Recognition of a Bacteroidia hydrolase by a nanobody

Target, a hydrolase from Bacteroidia: MIIAVDFDGTIVQHRFPKIGKELPFATLTLKKLQEDGHRLILWTYRTGKLLDEAVQFCESKGVSFYAINKSFPEEKFDENAPRKIHADLFIDDRNVGGLPDWGEIFQMIREMSGK

Starting nanobody: ELQLVESGGGLVQAGGSLTVSCAASGFTFSRYQMGWSRQAPGKERELVAYIFRDFTTVYEDTVKGRFTISRDNAKNTLYLQMNSLKPEDTAMYYCARADSKNSYLLYWGQGTQVTVSG

Co-folded model of the target and the binder:
């Protein structure tokens, strides 16, 4: 699957503009999802240097994004294109009902994938 | 009442092996993902191994290949087999469970001390 993942409040505690403490199991779970063949998109309000810091934090933990705030890595800005990115699943702390623990997120994704 | 009780820590020579255990009670053990964290003096607690309820395992890079996490759902017990121990593995080891509704919450026990002398 292609999975869009928020940063502040989802991978780390929300301390914007600072990077908060990692949520339990977050980066280890994301790393495992990548190993299982899923593609991750970083879908965040962060821009500029703050975005670079978030990307580098995740990369230091072994998490590499397929695309960042885009539907695919080659996508160019187009004011006529939809603002919503194309992804199969969105992981965000602002989901209705909140964010499940990352262990539950992993199990839900495995069930969706038939694994 | 939820309880996590770690045991099996001790002093071990570098290159040696040790298994720590966690007895769990007060919840349906088989329904939860479980993990081991450790905290060395003056450092932040870090997750080192994680086992999902379907027995899938994930390891932090510095312990991968040396540590094995396992679970016995019939005995409500979580294990960490540590081989090829190094002085930098010296830490208090904690059994951990995430809260299923609050992704910020982590439950853990009192810990068991592992000391690796070189």
């Amino acid at each position: 699957m292609i999975i869009a993942v928020d940063f502040d409040g989802t991978i780390v505690q929300h301390r914007f503009p600072k990077i908060g403490k990692e949520l339990p199991f977050a980066t280890l779970t994301l790393k495992k999802l990548q190993e299982d063949g899923h593609r991750l998109i970083l879908w965040t309000y962060r821009t500029g240097k703050l975005l670079d810091e978030a990307v580098q934090f995740c990369e230091s933990k072994g998490v590499s994004f397929y695309a960042i705030n885009k539907s695919f890595p080659e996508e160019k800005f187009d004011e006529n294109a939809p603002r919503k990115i194309h992804a199969d699943l969105f992981i965000d702390d602002r989901n209705v009902g909140g964010l499940p623990d990352w262990g539950e997120i992993f199990q839900m994704i495995r069930e969706m994938s038939g694994k | 009442e939820l309880q996590l009780v770690e045991s099996g820590g001790g002093l071990v020579q570098a290159g040696g092996s040790l298994t720590v255990s966690c007895a769990a009670s007060g919840f349906t053990f088989s329904r939860y993902q479980m993990g081991w964290s450790r905290q060395a003096p003056g450092k932040e607690r870090e997750l080192v191994a994680y086992i999902f309820r379907d027995f899938t395992t994930v390891y932090e890079d510095t312990v991968k290949g040396r540590f094995t996490i396992s679970r016995d759902n019939a005995k409500n017990t979580l294990y960490l087999q540590m081989n090829s121990l190094k002085p930098e593995d010296t830490a208090m080891y904690y059994c951990a469970r995430a809260d299923s509704k609050n992704s910020y919450l982590l439950y853990w026990g009192q810990g068991t001390q592992v000391t690796v002398s070189g």

The site combined a hydrophobic stretch of the target (L23, P24, F25, L28), a loop from L99 to D101, and a helix bearing G103, E104, F106, Q107 and R110. The binder's CDR2 lay against this helix and reached target F25, L28 and K32, while CDR3 covered the loops. Numbering is sequential along each chain and follows no antibody scheme. All structures and effects on binding were computed, and none has been tested by experiment.

Each step was made on the best design so far and compared with it. Replacements were carried forward only where stated.

Step 1. S100G+S103P was predicted to make the nanobody bind far better. In CDR3, S103 had rested on target L99 alone, whereas proline also reached L23, P100 and D101. Binder residue 100, previously grazing target D101, now formed a backbone hydrogen bond to it, and CDR2 gained contacts with target K31 and K32. A flexible glycine and a rigid proline may have fitted the loop more closely, though their contributions were not separated. Both were carried forward.

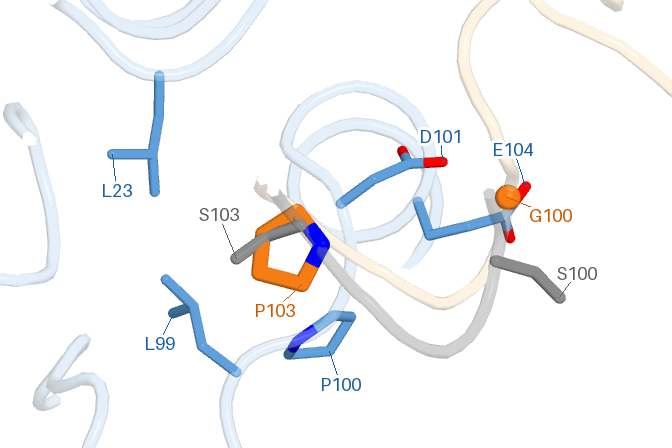
S100G+S103P beside target L23, L99, P100 and D101, with old side chains gray, new ones orange and target residues blue. Throughout, dashed lines are the polar contacts of just the one model drawn; the discussion ignores those that don't recur across predictions.

Step 2. With G35R+D54L, predicted binding fell sharply. The variant could not be placed reliably on the target. In CDR2, D54 had formed a hydrogen bond to target Q107 and a salt bridge to R110, neither possible for a leucine side chain. Arginine also added bulk where CDR1 G35 had skimmed target F25. Either change could have been responsible.

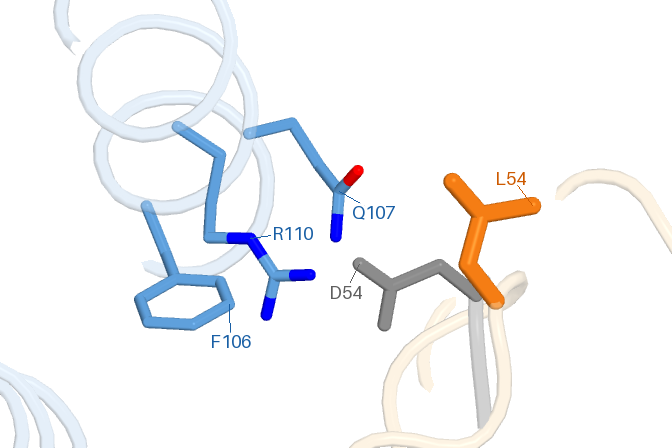
D54L laid onto the earlier design's pose, near target F106, Q107 and R110.

Step 3. Once P103F was in place, the nanobody was expected to bind far more loosely. No dependable bound arrangement emerged. The compact CDR3 proline had nestled among target L23, L99, P100 and D101, and this single replacement suggested that the spot, although largely hydrophobic, could not accommodate a phenyl ring.

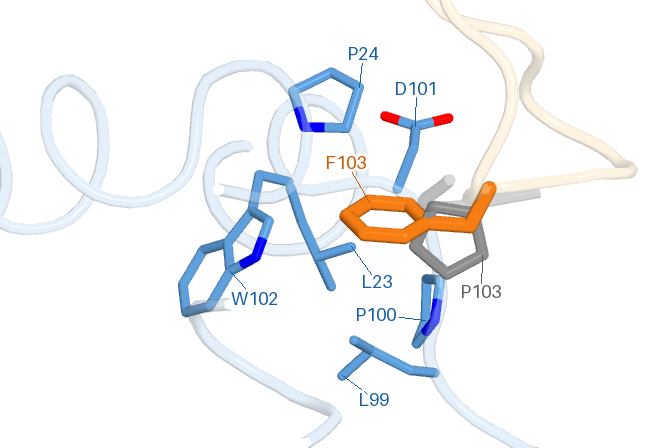
P103F among target L23, P24 and L99 to W102.

Step 4. D99N+P103M was modelled as a large impairment. The binding geometry became uncertain. Binder D99 had only brushed target D101, so exchanging the well-packed proline for a long methionine seemed the likelier cause, although removing a charge from CDR3 might also have mattered.

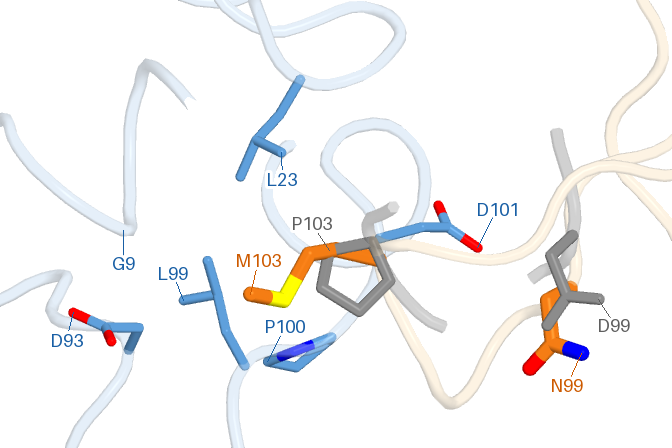
D99N+P103M with target L23, L99, P100 and D101.

Step 5. R53G+P103S greatly weakened predicted affinity. Glycine removed the CDR2 side chain that had paired with target E104 and leaned on Q107, while serine restored the starting residue at binder position 103, which had packed less extensively than proline. Two parts of the interface were thus altered at once, and no reliable complex was obtained.

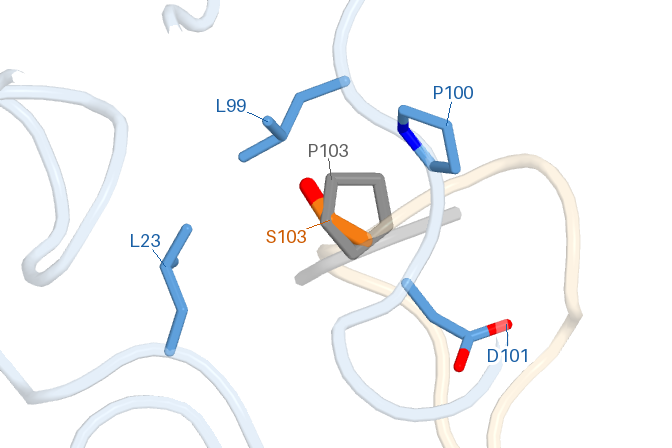
P103S beside target L23, L99, P100 and D101.

Step 6. P103H+Y104I was computed to make the nanobody bind far worse. The variant's position on the target was unresolved. Histidine put a larger, polar ring in place of proline, and isoleucine replaced a CDR3 tyrosine that had lain against target Q13 and L23 and hydrogen-bonded to the G9 backbone. Either could have unseated this end of the loop.

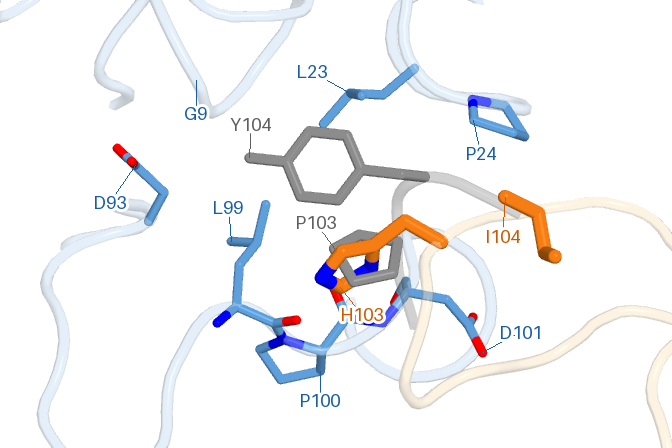
P103H+Y104I near target G9, L23 and L99 to D101.

Step 7. With R53A+Y59F, predicted binding went down. In CDR2, alanine lost the salt bridge to target E104 and scarcely reached Q107. Binder F59 lacked the backbone hydrogen bond that Y59 had made to target K31. Since phenylalanine has the same backbone, that loss suggested a small shift of the chain.

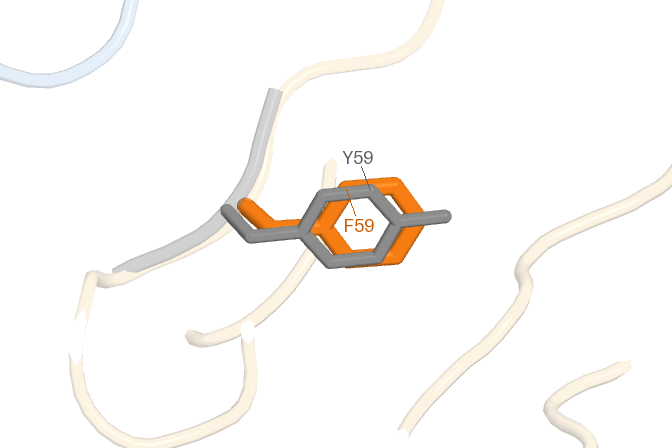
Y59F, with no target residue close enough to be drawn.

Step 8. Carrying Y50T+F52I, the nanobody was expected to bind about as before. In CDR2, T50 kept contact with target F25 and added L28 but lost the hydrogen bond to the G103 backbone. Binder Q33 took over that bond, giving up its own to target E104. Binder I52 stayed on target F106 and traded G103 for Q107. Gains and losses apparently balanced, and the aromatic pair was retained.

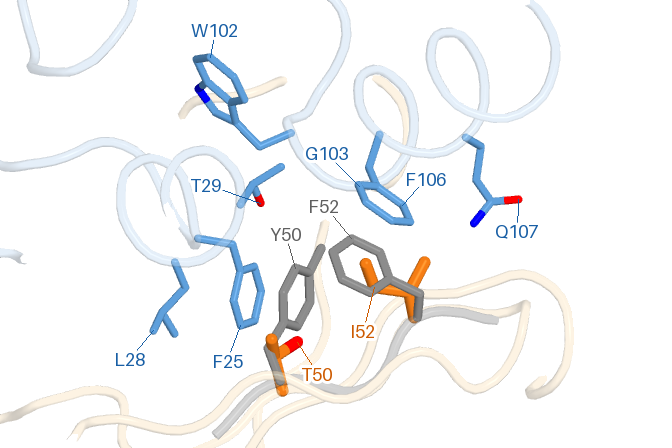
Y50T+F52I against target F25, L28, G103, F106 and Q107.

Step 9. D54W+T57E came out as a large predicted impairment. Tryptophan spread over target F106, Q107 and R110 but forfeited the aspartate's hydrogen bond and salt bridge. Nearby in CDR2, E57 found no steady partner, T56 left target F106, and binder Y59 lost its bond to target K31. Added surface seemed a poor substitute for matched polar groups, though the glutamate may have contributed.

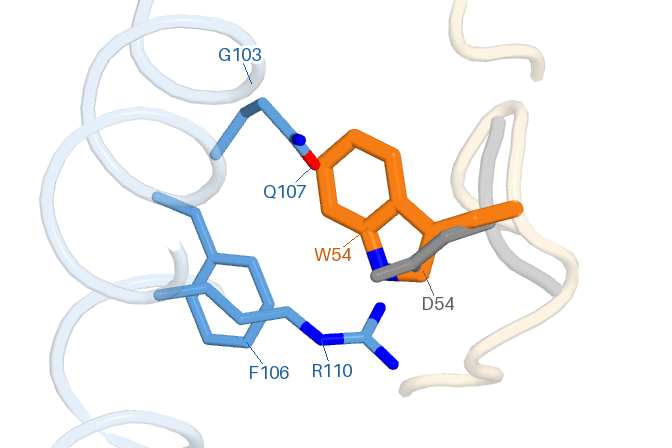
D54W with target G103, F106, Q107 and R110.

Step 10. F52Y+V58A improved predicted affinity. The CDR2 tyrosine preserved the ring's packing against target G103 and F106 and added a hydrogen bond to T29. Alanine largely withdrew from target L28 and K32, while binder Y50 lost its bond to target G103 and binder A98 its contact with target F25. The new hydroxyl was a plausible source of the gain but was not tested alone. Both replacements were carried forward.

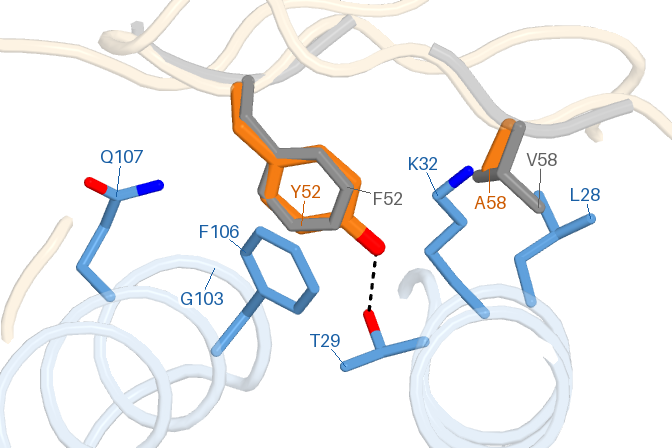
F52Y+V58A near target L28, T29, K32, G103 and F106.

Step 11. R31S+G100R was predicted to make no real difference to binding. CDR1 position 31 remained at the fringe of target E104. In CDR3, arginine gained a salt bridge to that glutamate, but the glycine's backbone hydrogen bond to target D101 disappeared, in what appeared to be an even exchange.

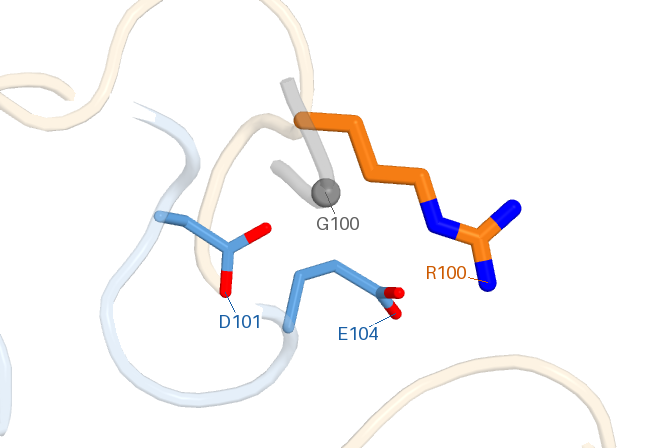
G100R beside target D101 and E104.

Step 12. With A98T, predicted binding went up. The CDR3 alanine had hardly touched target D101, whereas threonine hydrogen-bonded to it and packed against F25, as suits a side chain with both a hydroxyl and a methyl group. The backbones of binder D99 and G100 gained bonds to target D101, and binder Y50 regained its bond to target G103. These gains apparently outweighed the lost links from binder Y104 to target G9 and from binder L106 to target F25. The replacement was carried forward.

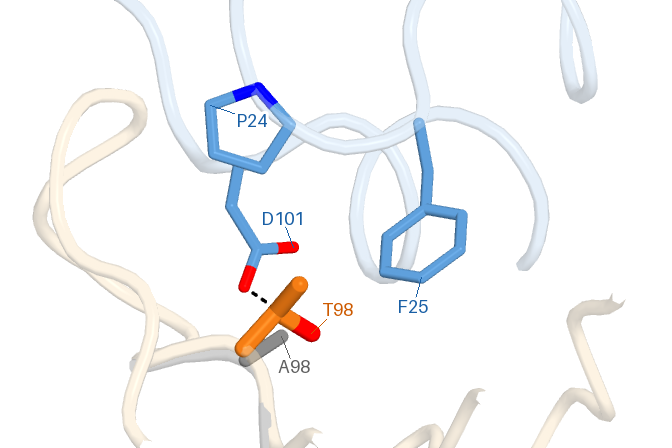
A98T with target P24, F25 and D101.

Step 13. Once K101R was introduced, modelled binding was much as before. Both lysine and arginine at this CDR3 position only skirted target L99, P100 and D101. Keeping the same charge at a peripheral position presumably gave the target little to distinguish.

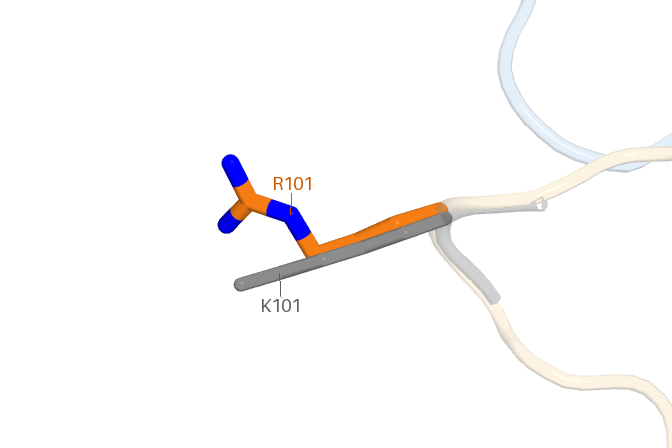
K101R, with no target residue near enough to appear.

Step 14. R53S+Y59R was a predicted impairment. Serine could not maintain the salt bridge to target E104 and barely reached Q107, while R59 lost the backbone bond to target K31. The same two CDR2 links had been lost in step 7 with different side chains, which suggested that at least one of them mattered.

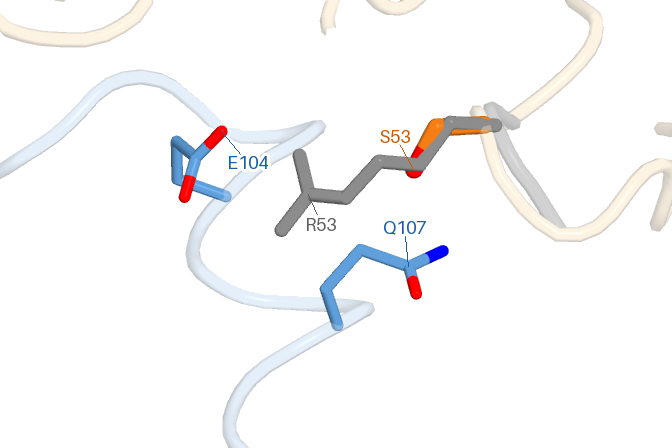
R53S near target E104 and Q107.

Step 15. R53T+Y104N weakened computed affinity. The charge pair with target E104 was again absent, and asparagine only grazed target Q13 and L23, which the broad tyrosine ring had covered. Binder T98 gained packing against target D101, apparently too little to compensate for the two shortened side chains.

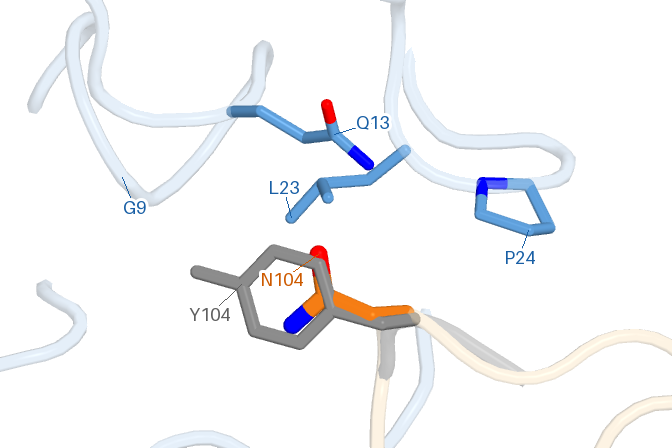
Y104N with target G9, Q13, L23 and P24.

Step 16. D54T+P103L was predicted to make the nanobody bind far worse. Threonine kept the hydrogen bond to target Q107 but lost the salt bridge to R110. Leucine touched target T10, L23 and L99 and made a backbone bond with L99, yet left P100 and D101. Binder Y52 also stopped packing against target T29. The missing charge, a displaced CDR3 or both could explain the decline.

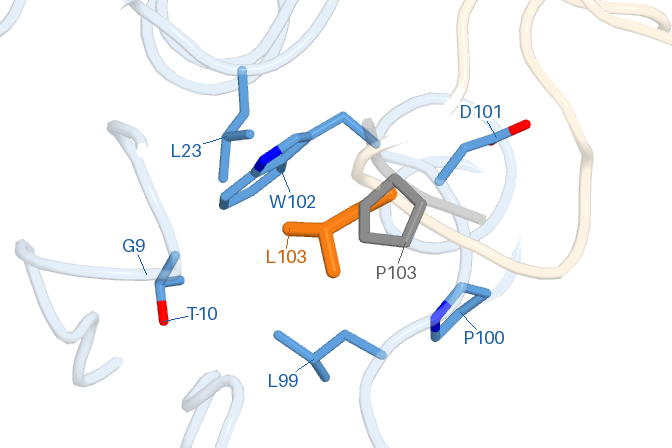
P103L among target T10, L23, L99, P100 and D101.

Step 17. With Y52D+Y104M, expected binding dropped steeply. No trustworthy placement was found. Aspartate put a short, charged group where the CDR2 ring had covered target T29, G103 and F106, probably a poor match for that surface. Methionine simultaneously removed the CDR3 ring from target Q13 and L23, so the cause could not be assigned.

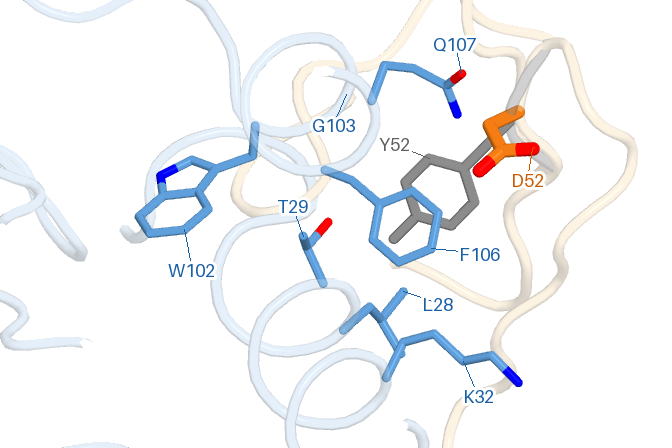
Y52D laid onto the earlier design's pose, near target T29, G103 and F106.

Step 18. With R31N+P103A in place, the nanobody was predicted to bind about as tightly as before. Binder N31 had no steady contact, but R31 had offered little. Alanine packed against target L99 alone and formed a backbone bond with it, while binder T57 and Y104 gained bonds to target K32 and G9, respectively. Small size at binder position 103 therefore seemed to matter more than the proline ring itself.

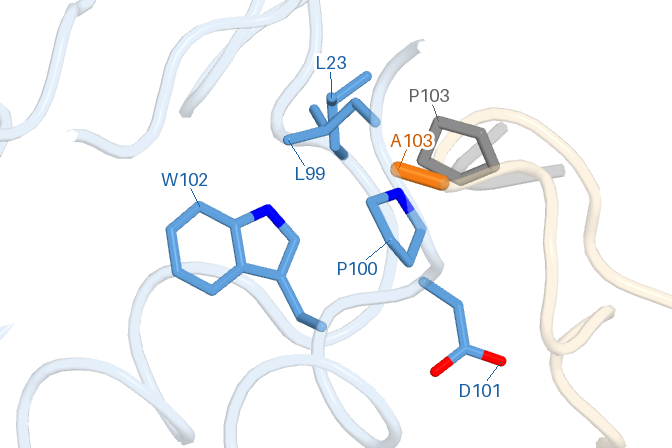
P103A beside target L23 and L99 to W102.

Step 19. R53I+Y104V lowered predicted affinity. Isoleucine still lay against target Q107 but could not pair with E104, and valine retained target L23 while losing Q13. These branched hydrophobic residues each seemed to do only part of the work of their predecessors.

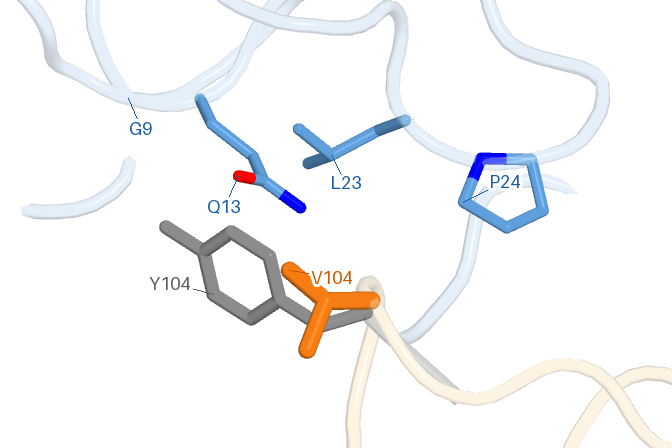
Y104V near target G9, Q13, L23 and P24.

The best design overall was that of step 12, which carried F52Y+V58A+A98T+S100G+S103P. It was predicted to bind far better than the starting nanobody, and its interface was modelled with confidence.

Final sequence: ELQLVESGGGLVQAGGSLTVSCAASGFTFSRYQMGWSRQAPGKERELVAYIYRDFTTAYEDTVKGRFTISRDNAKNTLYLQMNSLKPEDTAMYYCARTDGKNPYLLYWGQGTQVTVSG

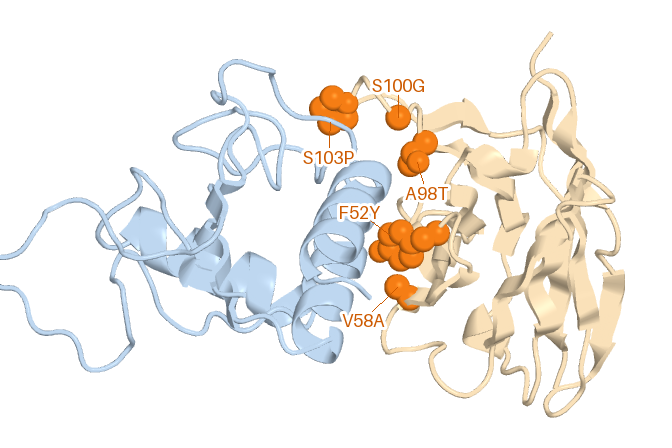
The whole final complex, with the target pale blue, the binder pale orange and side chains that differ from the start as orange spheres.

In CDR3, the predictions favored a loop fitted closely around target D101. Threonine at binder position 98, bridging target F25 and D101, was the one improvement isolated by a single replacement. Binder G100 and P103 helped as a pair, although variants with arginine at 100 or alanine at 103 did about as well. Tyrosine was favored at binder position 104, over target Q13 and L23.

In CDR2, the predictions favored Y52, packed against target G103 and F106 and bonded to T29, followed by two complementary charges: R53 for target E104 and D54 for target R110. Every variant lacking binder R53, D54 or Y104 fared worse, though each also carried a second replacement. Binder positions 31 and 101 tolerated the changes tried. On this computed evidence, a binder should avoid losing either CDR2 charge, placing an acid at position 52, giving up the ring at 104 or putting a bulky side chain at 103.